Replacements in a nanobody designed against tRNA-specific adenosine deaminase

The starting design is a 119-residue nanobody that sits across helices, strands and loops of Escherichia coli O6:H1 tRNA-specific adenosine deaminase, using its three CDR loops and part of its framework.

Target sequence: MSEVEFSHEYWMRHAMTLAKRAWDEREVPVGAVLVHNNRVIGEGWNRPIGRHDPTAHAEIMALRQGGLVMQNYRLIDATLYVTLEPCVMCAGAMIHSRIGRVVFGARDAKTGAAGSLMDVLHHPGMNHRVEITEGILADECAALLSDFFRMRRQEIKAQKKAQSSTD

Starting design: QVQLQESGGGLVQAGGSLRLSCAASGSISSFDMLGWYRQAPGKEREFVAAIISTGIELYRDSVKGRFTISRDNAKNTVYLQMNSLKPEDTAVYYCAAFLHAGGGYYSYWGQGTQVTVSS

Predicted complex (target, then binder):
Amino acid sequence: MSEVEFSHEYWMRHAMTLAKRAWDEREVPVGAVLVHNNRVIGEGWNRPIGRHDPTAHAEIMALRQGGLVMQNYRLIDATLYVTLEPCVMCAGAMIHSRIGRVVFGARDAKTGAAGSLMDVLHHPGMNHRVEITEGILADECAALLSDFFRMRRQEIKAQKKAQSSTD
Amino acid sequence: QVQLQESGGGLVQAGGSLRLSCAASGSISSFDMLGWYRQAPGKEREFVAAIISTGIELYRDSVKGRFTISRDNAKNTVYLQMNSLKPEDTAVYYCAAFLHAGGGYYSYWGQGTQVTVSS
């Protein structure tokens, strides 16, 4: 039986489907999938509002599941796919988990810690290096985020009109 | 607090089948991951299978193709169908449920059910 190694685009599309689950829950639509030996070992989507948990990011959810599957907090040679550049918290978790690579879609100019706001993953003081592949389906990932915020603004505007409506 | 209770273990000859059930005292639909783990005497507990809230099934390589995890949310029950059993599958099997919520990480474990596969 041949083992087919799937492309970064294949796995990023999987992460996008998870991002859409966050959208359905009215969370900022970020999704993540953790892959080891061409297999999913963890999935996550952004849930801090619904879980009342500031750490409930897509990446953290995926890494936690990976640890339970591998029975190890070290996830050597795993690749984490995420639709948005990781923040400082998630970058730190990636280093602690010893994953081999993060692959991300859109950059996050405001909070991104893989080269935008700062570069935690390649900071020279870190005792583990996570390889970075960026820009996979970047336009689609960015569009999902901008579409979400546009939808939220339209909902807020409609709610204000309904509340102030007089006939 | 959710309580988990496994059943369906027992003695079976190699090549045989067993179906394990895990009854939960509350809803299983809100968990992030539902899984089966096993521990043989003198060994560390090991992952066997899991089903993630998306419906994705994950398997230890040594059981893939022989074991199937499933769930019935209406009955709050998780199953492990074990086919083509081998003596090395002999272990206590534990049902587990995992949830991240409210600033905490929660794991719930059953008491275990013995599976013994004779050669």

All structures and outcomes here come from computation, not experiment. Numbering is sequential along each chain and follows no antibody scheme.

In CDR1, Asp32 forms salt bridges with target Arg47 and Arg51, and Met33 rests on target Leu68. In CDR2, Ile52 and Thr54 meet target Glu43, while Leu58 covers target Val40, Ile41 and Val69. CDR3 reaches target Arg51, Arg64 and Leu68. From the framework, Tyr37 and Phe47 contact target Leu68, Val69 and Gln71, and Asp61 pairs with target Arg39. This design is the first running best, and every replacement is made in the binder.

Does predicted binding survive glycine 102 to tyrosine and glycine 104 to glutamate intact? In CDR3, Gly102 makes a backbone-to-backbone hydrogen bond with target Arg51, and Gly104 grazes target Asp53. No, it weakens, and the mutant has no reliable pose. The loop may need glycine's small size or flexibility at one or both sites.

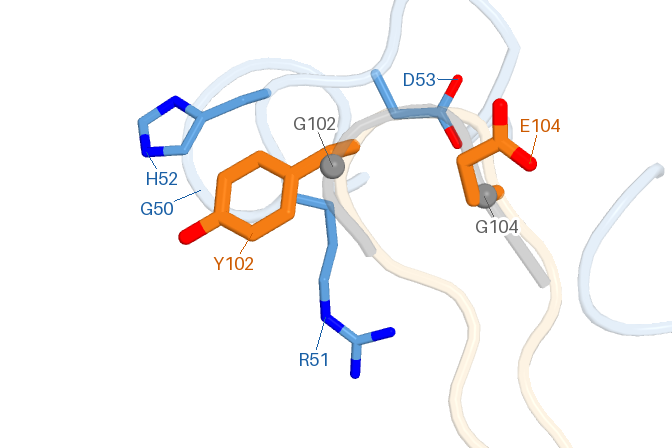
Glycine 102 to tyrosine and glycine 104 to glutamate are laid onto the earlier pose near target Arg51 and Asp53, with old side chains gray, new ones orange and target residues blue. The close-ups each come from a single predicted structure, whose polar contacts are dashed; the discussion ignores those that don't recur across predictions.

Could aspartate 32 to glutamate with isoleucine 56 to glycine boost affinity? Asp32 pairs with the two target arginines and touches target Met61, while Ile56 in CDR2 brushes target His14 and Glu43. No, predicted binding falls, and the pose is uncertain. Glutamate keeps the charge, so its extra length or the lost side chain at 56 may be responsible.

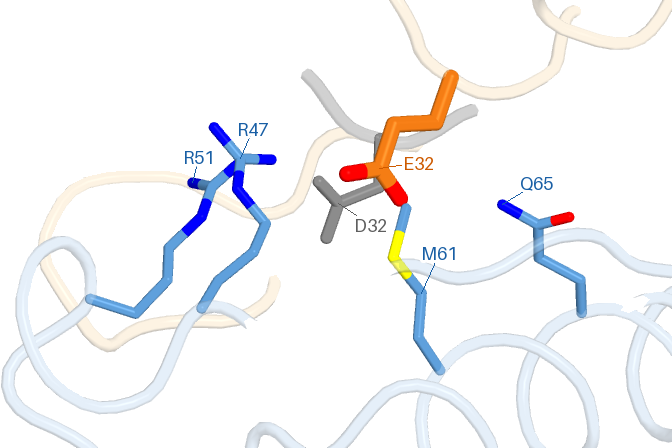
Aspartate 32 to glutamate is shown with target Arg47 and Arg51.

Does threonine 54 to glutamine bring about stronger binding than that of the running best? Thr54 lies against target Arg21 and hydrogen-bonds to target Glu43. Yes, stronger binding is predicted, and this mutant becomes the running best. Gln54 only skims target Thr17, Leu18, Arg21 and Glu43, which does not explain the gain, though a new contact between binder Ser53 and target Trp45 may contribute.

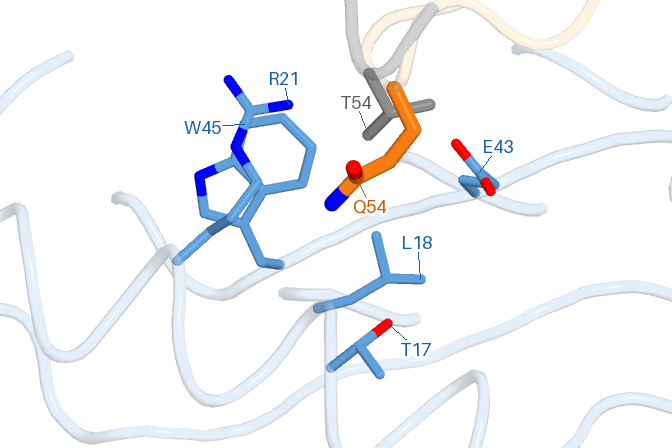
Threonine 54 to glutamine is shown with target Arg21, Glu43 and Trp45.

Is the mutant with phenylalanine 98 to tyrosine and glycine 104 to valine predicted to bind more strongly? Phe98 in CDR3 rests on target Leu68, and Gly104 grazes target Asp53. No, it is predicted to bind far more weakly. No dependable pose emerges, so the added hydroxyl and the branched valine both remain suspects.

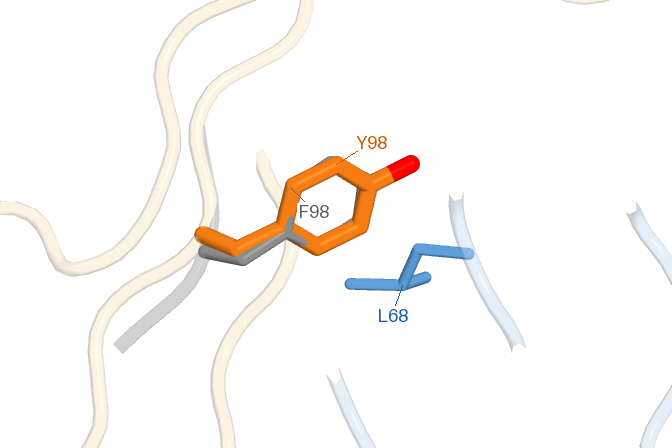
Phenylalanine 98 to tyrosine is shown with target Leu68.

Is there any binding penalty from isoleucine 56 to threonine with histidine 100 to phenylalanine? Ile56 now leans on target Glu43. His100 in CDR3 hydrogen-bonds to target Arg51, Asp53 and Thr55 and touches target Ala56 and Arg64. There is none; a large bonus is predicted, and both replacements are carried forward. Thr56 adds a hydrogen bond to target Glu43. Phe100 keeps the backbone bond to target Arg51 and nestles among target Met61, Arg64, Gln65 and Leu68, while framework Arg45 and Phe47 gain backbone bonds to target Gln71. A hydroxyl beside a carboxylate and a ring on a largely nonpolar helical patch could both help.

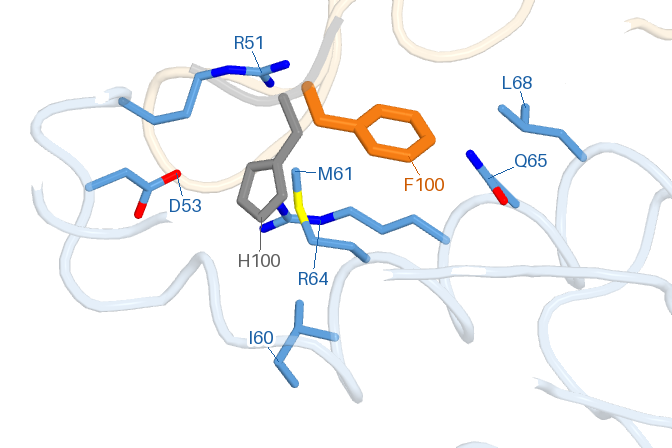
Histidine 100 to phenylalanine is shown with target Met61, Arg64, Gln65 and Leu68.

Is aspartate 32 to glutamine with methionine 33 to alanine deleterious to binding? Asp32 holds its two salt bridges, and Met33 covers target Leu68 and Val69. Yes, it is predicted to be highly deleterious, leaving no trustworthy pose. Losing both charge and nonpolar bulk probably loosens CDR1.

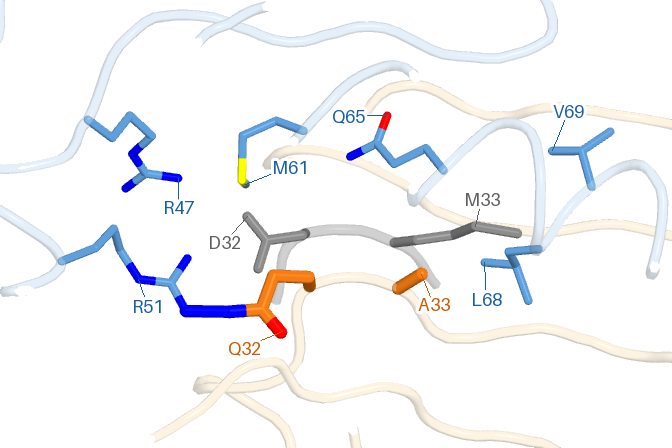
Aspartate 32 to glutamine and methionine 33 to alanine are shown with target Arg47, Arg51, Leu68 and Val69.

Does binding survive aspartate 32 to alanine and glycine 103 to proline intact? Asp32 pairs with the target arginines, and the Gly103 backbone in CDR3 bonds to target Asp53 and Arg64. No, predicted binding weakens sharply, and the mutant cannot be placed reliably. Alanine cannot form salt bridges, and proline restricts the backbone and lacks an amide hydrogen, so either could hurt.

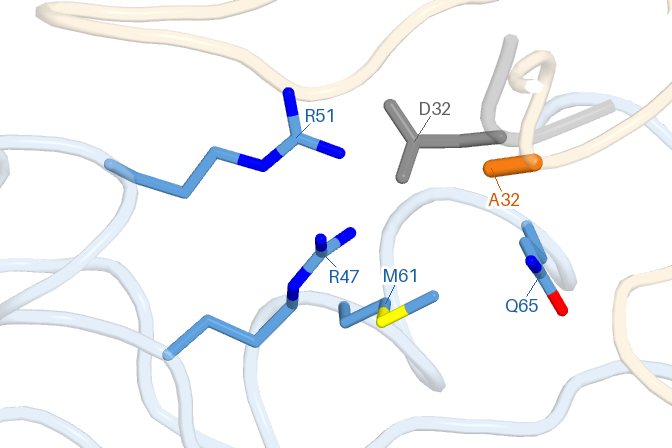
Aspartate 32 to alanine is shown with target Arg47 and Arg51.

Could phenylalanine 98 to asparagine with glycine 103 to aspartate boost affinity? Phe98 touches target Leu68, and Gly103 bonds to target Asp53 and Arg64. No, it is expected to reduce binding greatly. Asn98 still reaches target Leu68, but Asp103 finds no lasting partner, and the framework's backbone bonds to target Gln71 disappear. Poorer nonpolar cover or a distorted loop may be the cause.

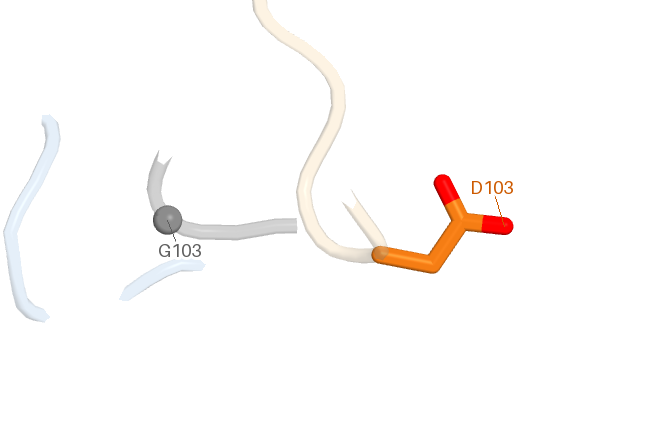
Glycine 103 to aspartate is shown with the old binder laid onto the new pose and no target residue close enough to draw.

Do serine 53 to methionine and leucine 99 to lysine bring about stronger binding? Ser53 in CDR2 hydrogen-bonds to target Arg21 and Glu43 and touches target Trp45, while Leu99 in CDR3 just reaches target Arg51. No, modelled binding weakens greatly, with no clear pose. Methionine may not fit serine's polar niche, and lysine may repel the target arginine.

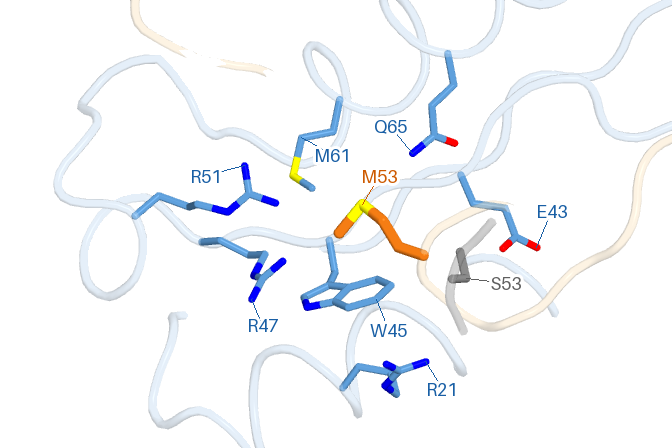
Serine 53 to methionine is shown with target Arg21, Glu43 and Trp45.

Is the mutant with glutamine 54 to threonine and leucine 58 to isoleucine predicted to bind more strongly? Gln54 skims target Arg21, and Leu58 lies on target Val40 and Ile41. Yes, it is, and it becomes the running best. Thr54 regains its hydrogen bond to target Glu43 and meets target Arg21 and Trp45, while Ile58 contacts target Ile41 and Val69. Since glutamine beats threonine in the earlier setting, the gain may come from Ile58 or from changed surroundings at 54.

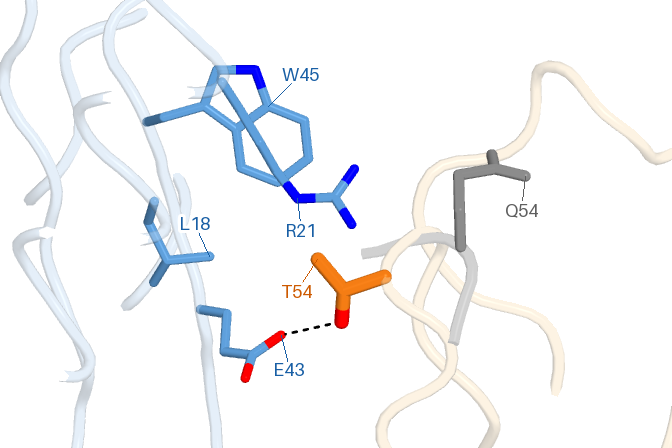
Glutamine 54 to threonine is shown with target Arg21, Glu43 and Trp45.

Is there any binding penalty from threonine 54 to asparagine with glycine 103 to proline? Thr54 bonds to target Glu43, and Gly103 to target Asp53 and Arg64. Yes, a large penalty is predicted. Asn54 bonds to target Arg21 instead, and Pro103 hardly meets the target, though binder Gly102 takes over the backbone bonds. Proline features in an earlier large loss too, which suggests, without proving, that the loop needs glycine here.

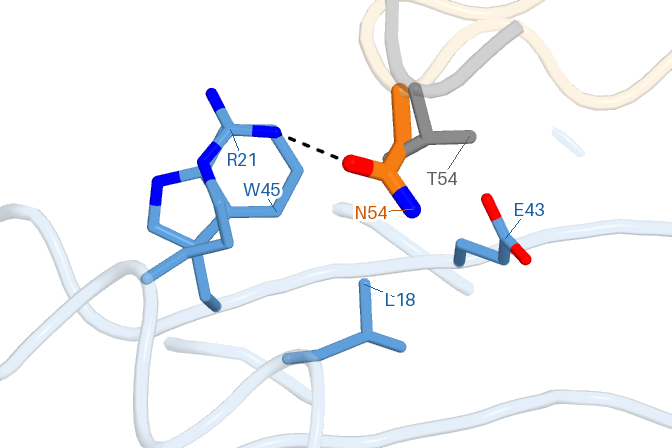
Threonine 54 to asparagine is shown with target Leu18, Arg21, Glu43 and Trp45.

Is aspartate 32 to glycine with threonine 56 to isoleucine deleterious? Asp32 bridges the target arginines, while Thr56 touches target Val40 and bonds to target Glu43. Yes, predicted binding suffers badly, and no reliable pose remains. Neither new residue can make those side-chain polar contacts, which probably accounts for the loss.

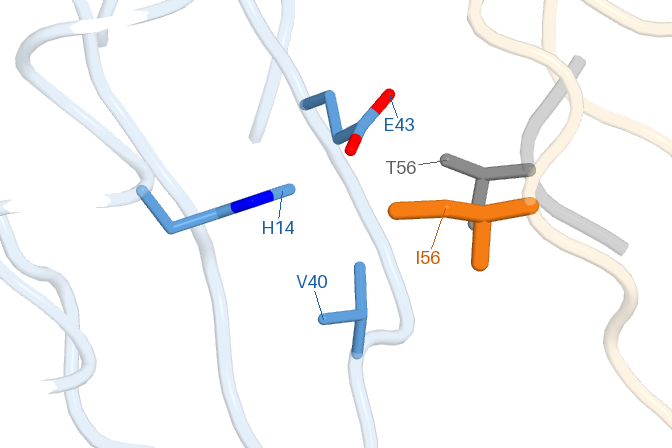
Threonine 56 to isoleucine is shown with target His14, Val40 and Glu43.

Does binding survive aspartate 32 to tryptophan intact? Asp32 pairs with target Arg47 and Arg51. No, it is predicted to weaken. Trp32 lies against target Met61, Arg64 and Gln65, but the salt bridges are gone, as are the framework's backbone bonds to target Gln71. This single replacement suggests that added packing does not repay the lost charge pairing.

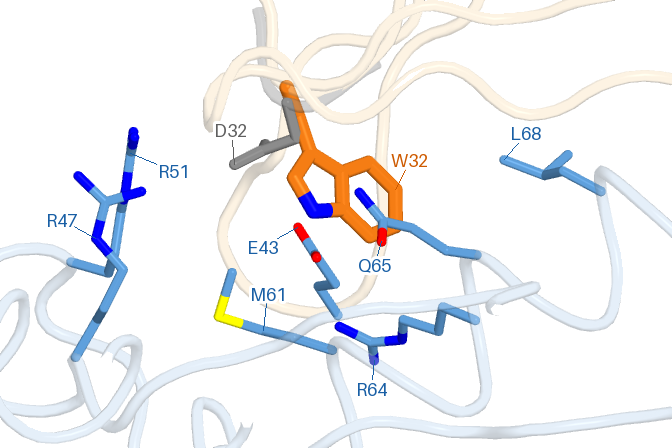
Aspartate 32 to tryptophan is shown with target Arg47, Arg51, Met61, Arg64 and Gln65.

Could aspartate 32 to histidine with glycine 102 to lysine boost affinity? Asp32 has its salt bridges, and Gly102 now only brushes target Asp53. No, computed binding drops steeply. His32 hydrogen-bonds to both target arginines and Lys102 contacts target His52 and Asp53, but binder Gly103 loses its bond to target Arg64. Neutral hydrogen bonds may substitute poorly for salt bridges, and lysine may disturb the loop.

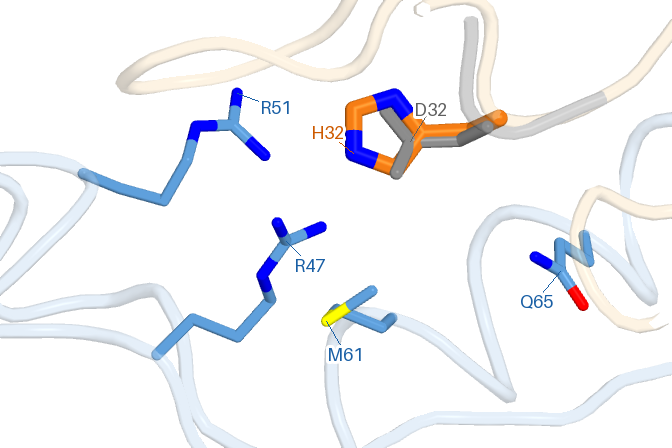
Aspartate 32 to histidine is shown with target Arg47 and Arg51.

Does isoleucine 58 to valine bring about stronger binding? Ile58 rests on target Ile41 and Val69. No; predicted binding roughly matches that of the running best, which stays unchanged. Val58 keeps only the contact with target Val69, so reaching target Ile41 seems to matter little.

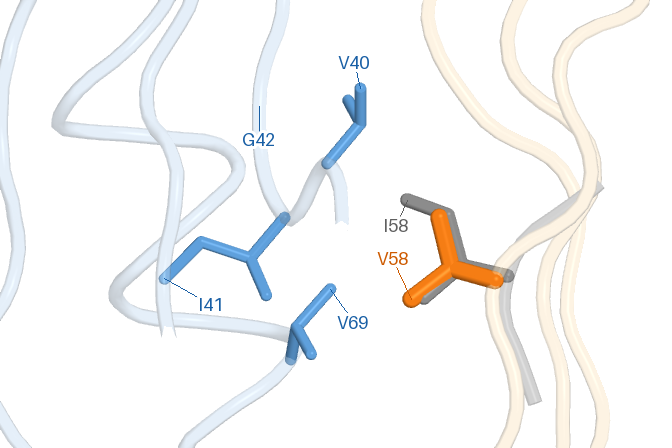
Isoleucine 58 to valine is shown with target Val40, Ile41 and Val69.

Is the mutant with isoleucine 52 to leucine and phenylalanine 98 to tyrosine predicted to bind more strongly? Ile52 touches target Glu43 and Gln65, and Phe98 touches target Leu68. No, it appears comparable and is not kept. Both new residues retain those contacts. Tyrosine seems tolerable here, which points toward Val104 as the cause of the earlier loss with Tyr98, although the surrounding sequence differs.

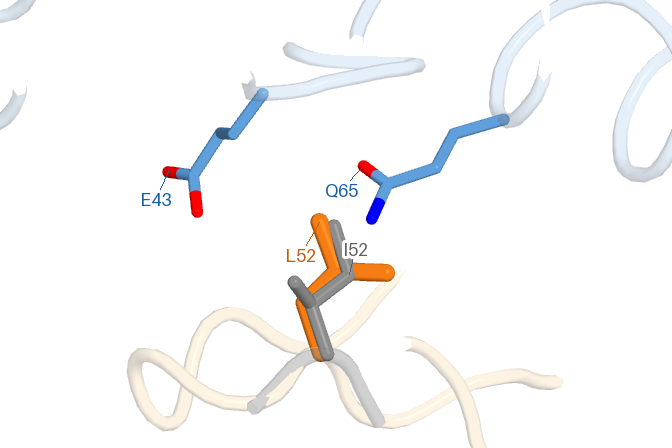
Isoleucine 52 to leucine is shown with target Glu43 and Gln65.

Is there any binding penalty from threonine 54 to aspartate? Thr54 meets target Arg21 and Trp45 and bonds to target Glu43. Yes, a penalty is predicted. Asp54 gains a salt bridge with target Arg21 but gives up the other two partners. Repulsion from target Glu43 and lost packing may outweigh the new pair.

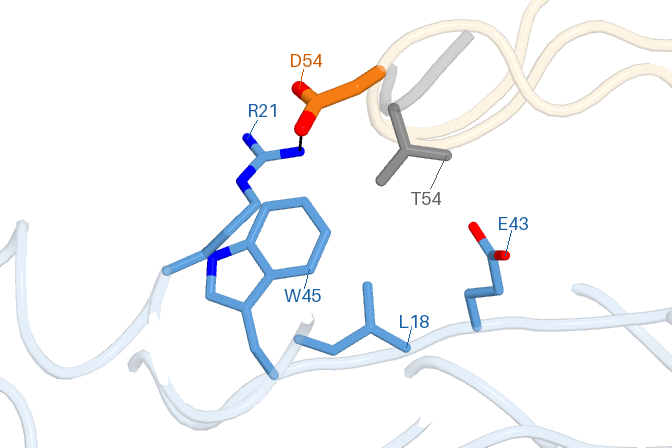
Threonine 54 to aspartate is shown with target Arg21, Glu43 and Trp45.

Is isoleucine 52 to leucine with tyrosine 105 to glutamate deleterious? Ile52 touches target Glu43 and Gln65, and Tyr105 in CDR3 now lies on target Leu68. No; it is predicted to be advantageous, and both replacements are kept. Leu52 holds the same contacts, while Glu105 only grazes target Leu68. Elsewhere contacts are traded: binder Gly102 regains its bond to target Arg51, for example, and binder Gly103 loses its bond to target Arg64. These shifts do not clearly explain the gain.

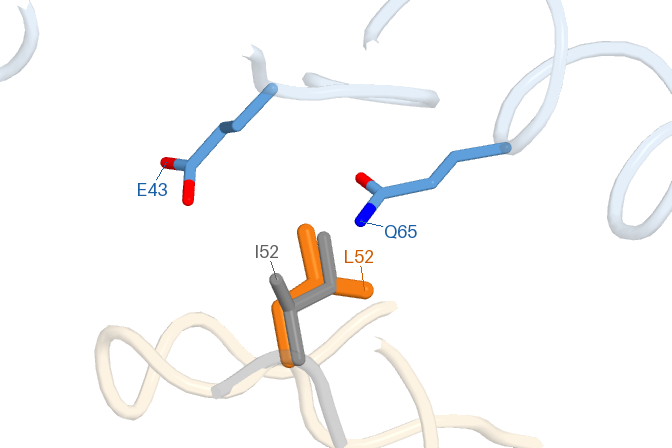
Isoleucine 52 to leucine is shown beside target Glu43 and Gln65.

This last mutant is the overall best, with a confidently modelled interface and far better predicted binding than the start. It carries isoleucine 52 to leucine, isoleucine 56 to threonine, leucine 58 to isoleucine, histidine 100 to phenylalanine and tyrosine 105 to glutamate.

Final design: QVQLQESGGGLVQAGGSLRLSCAASGSISSFDMLGWYRQAPGKEREFVAAILSTGTEIYRDSVKGRFTISRDNAKNTVYLQMNSLKPEDTAVYYCAAFLFAGGGEYSYWGQGTQVTVSS

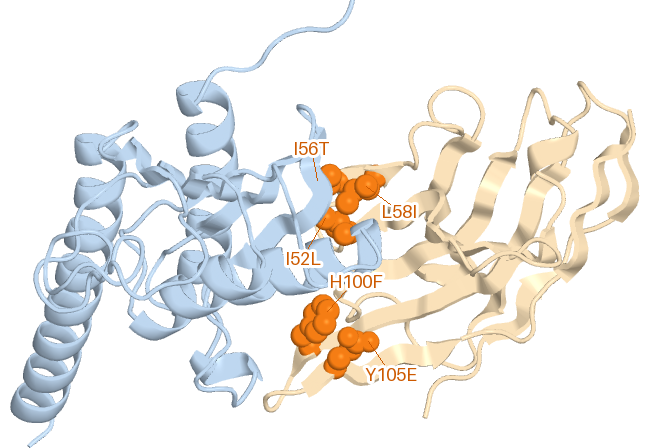
The whole final complex has the target in pale blue, the binder in pale orange and the side chains that differ from the start as orange spheres.

Against this target, the predictions favor nonpolar cover for the helix bearing Met61, Leu68 and Val69, supplied by binder Met33, Phe47, Phe98, Phe100 and isoleucine or valine at 58. Around that patch they favor short polar side chains: binder Asp32 for target Arg47 and Arg51, and binder Thr56 for target Glu43. The best design also has Ser53 and Thr54 nearby, though glutamine at 54 does better in one setting. It includes Leu52 with Glu105, favored as a pair, and keeps framework contacts with target Arg39 and Gln71.

The predictions disfavor aspartate at binder position 54 and every mutant that replaces binder Asp32, Gly102, Gly103 or Gly104. Most of those mutants carry two replacements, so individual blame is uncertain, but the pattern favors keeping the aspartate and a glycine-rich CDR3 whose backbone can bond to target Arg51 and Asp53.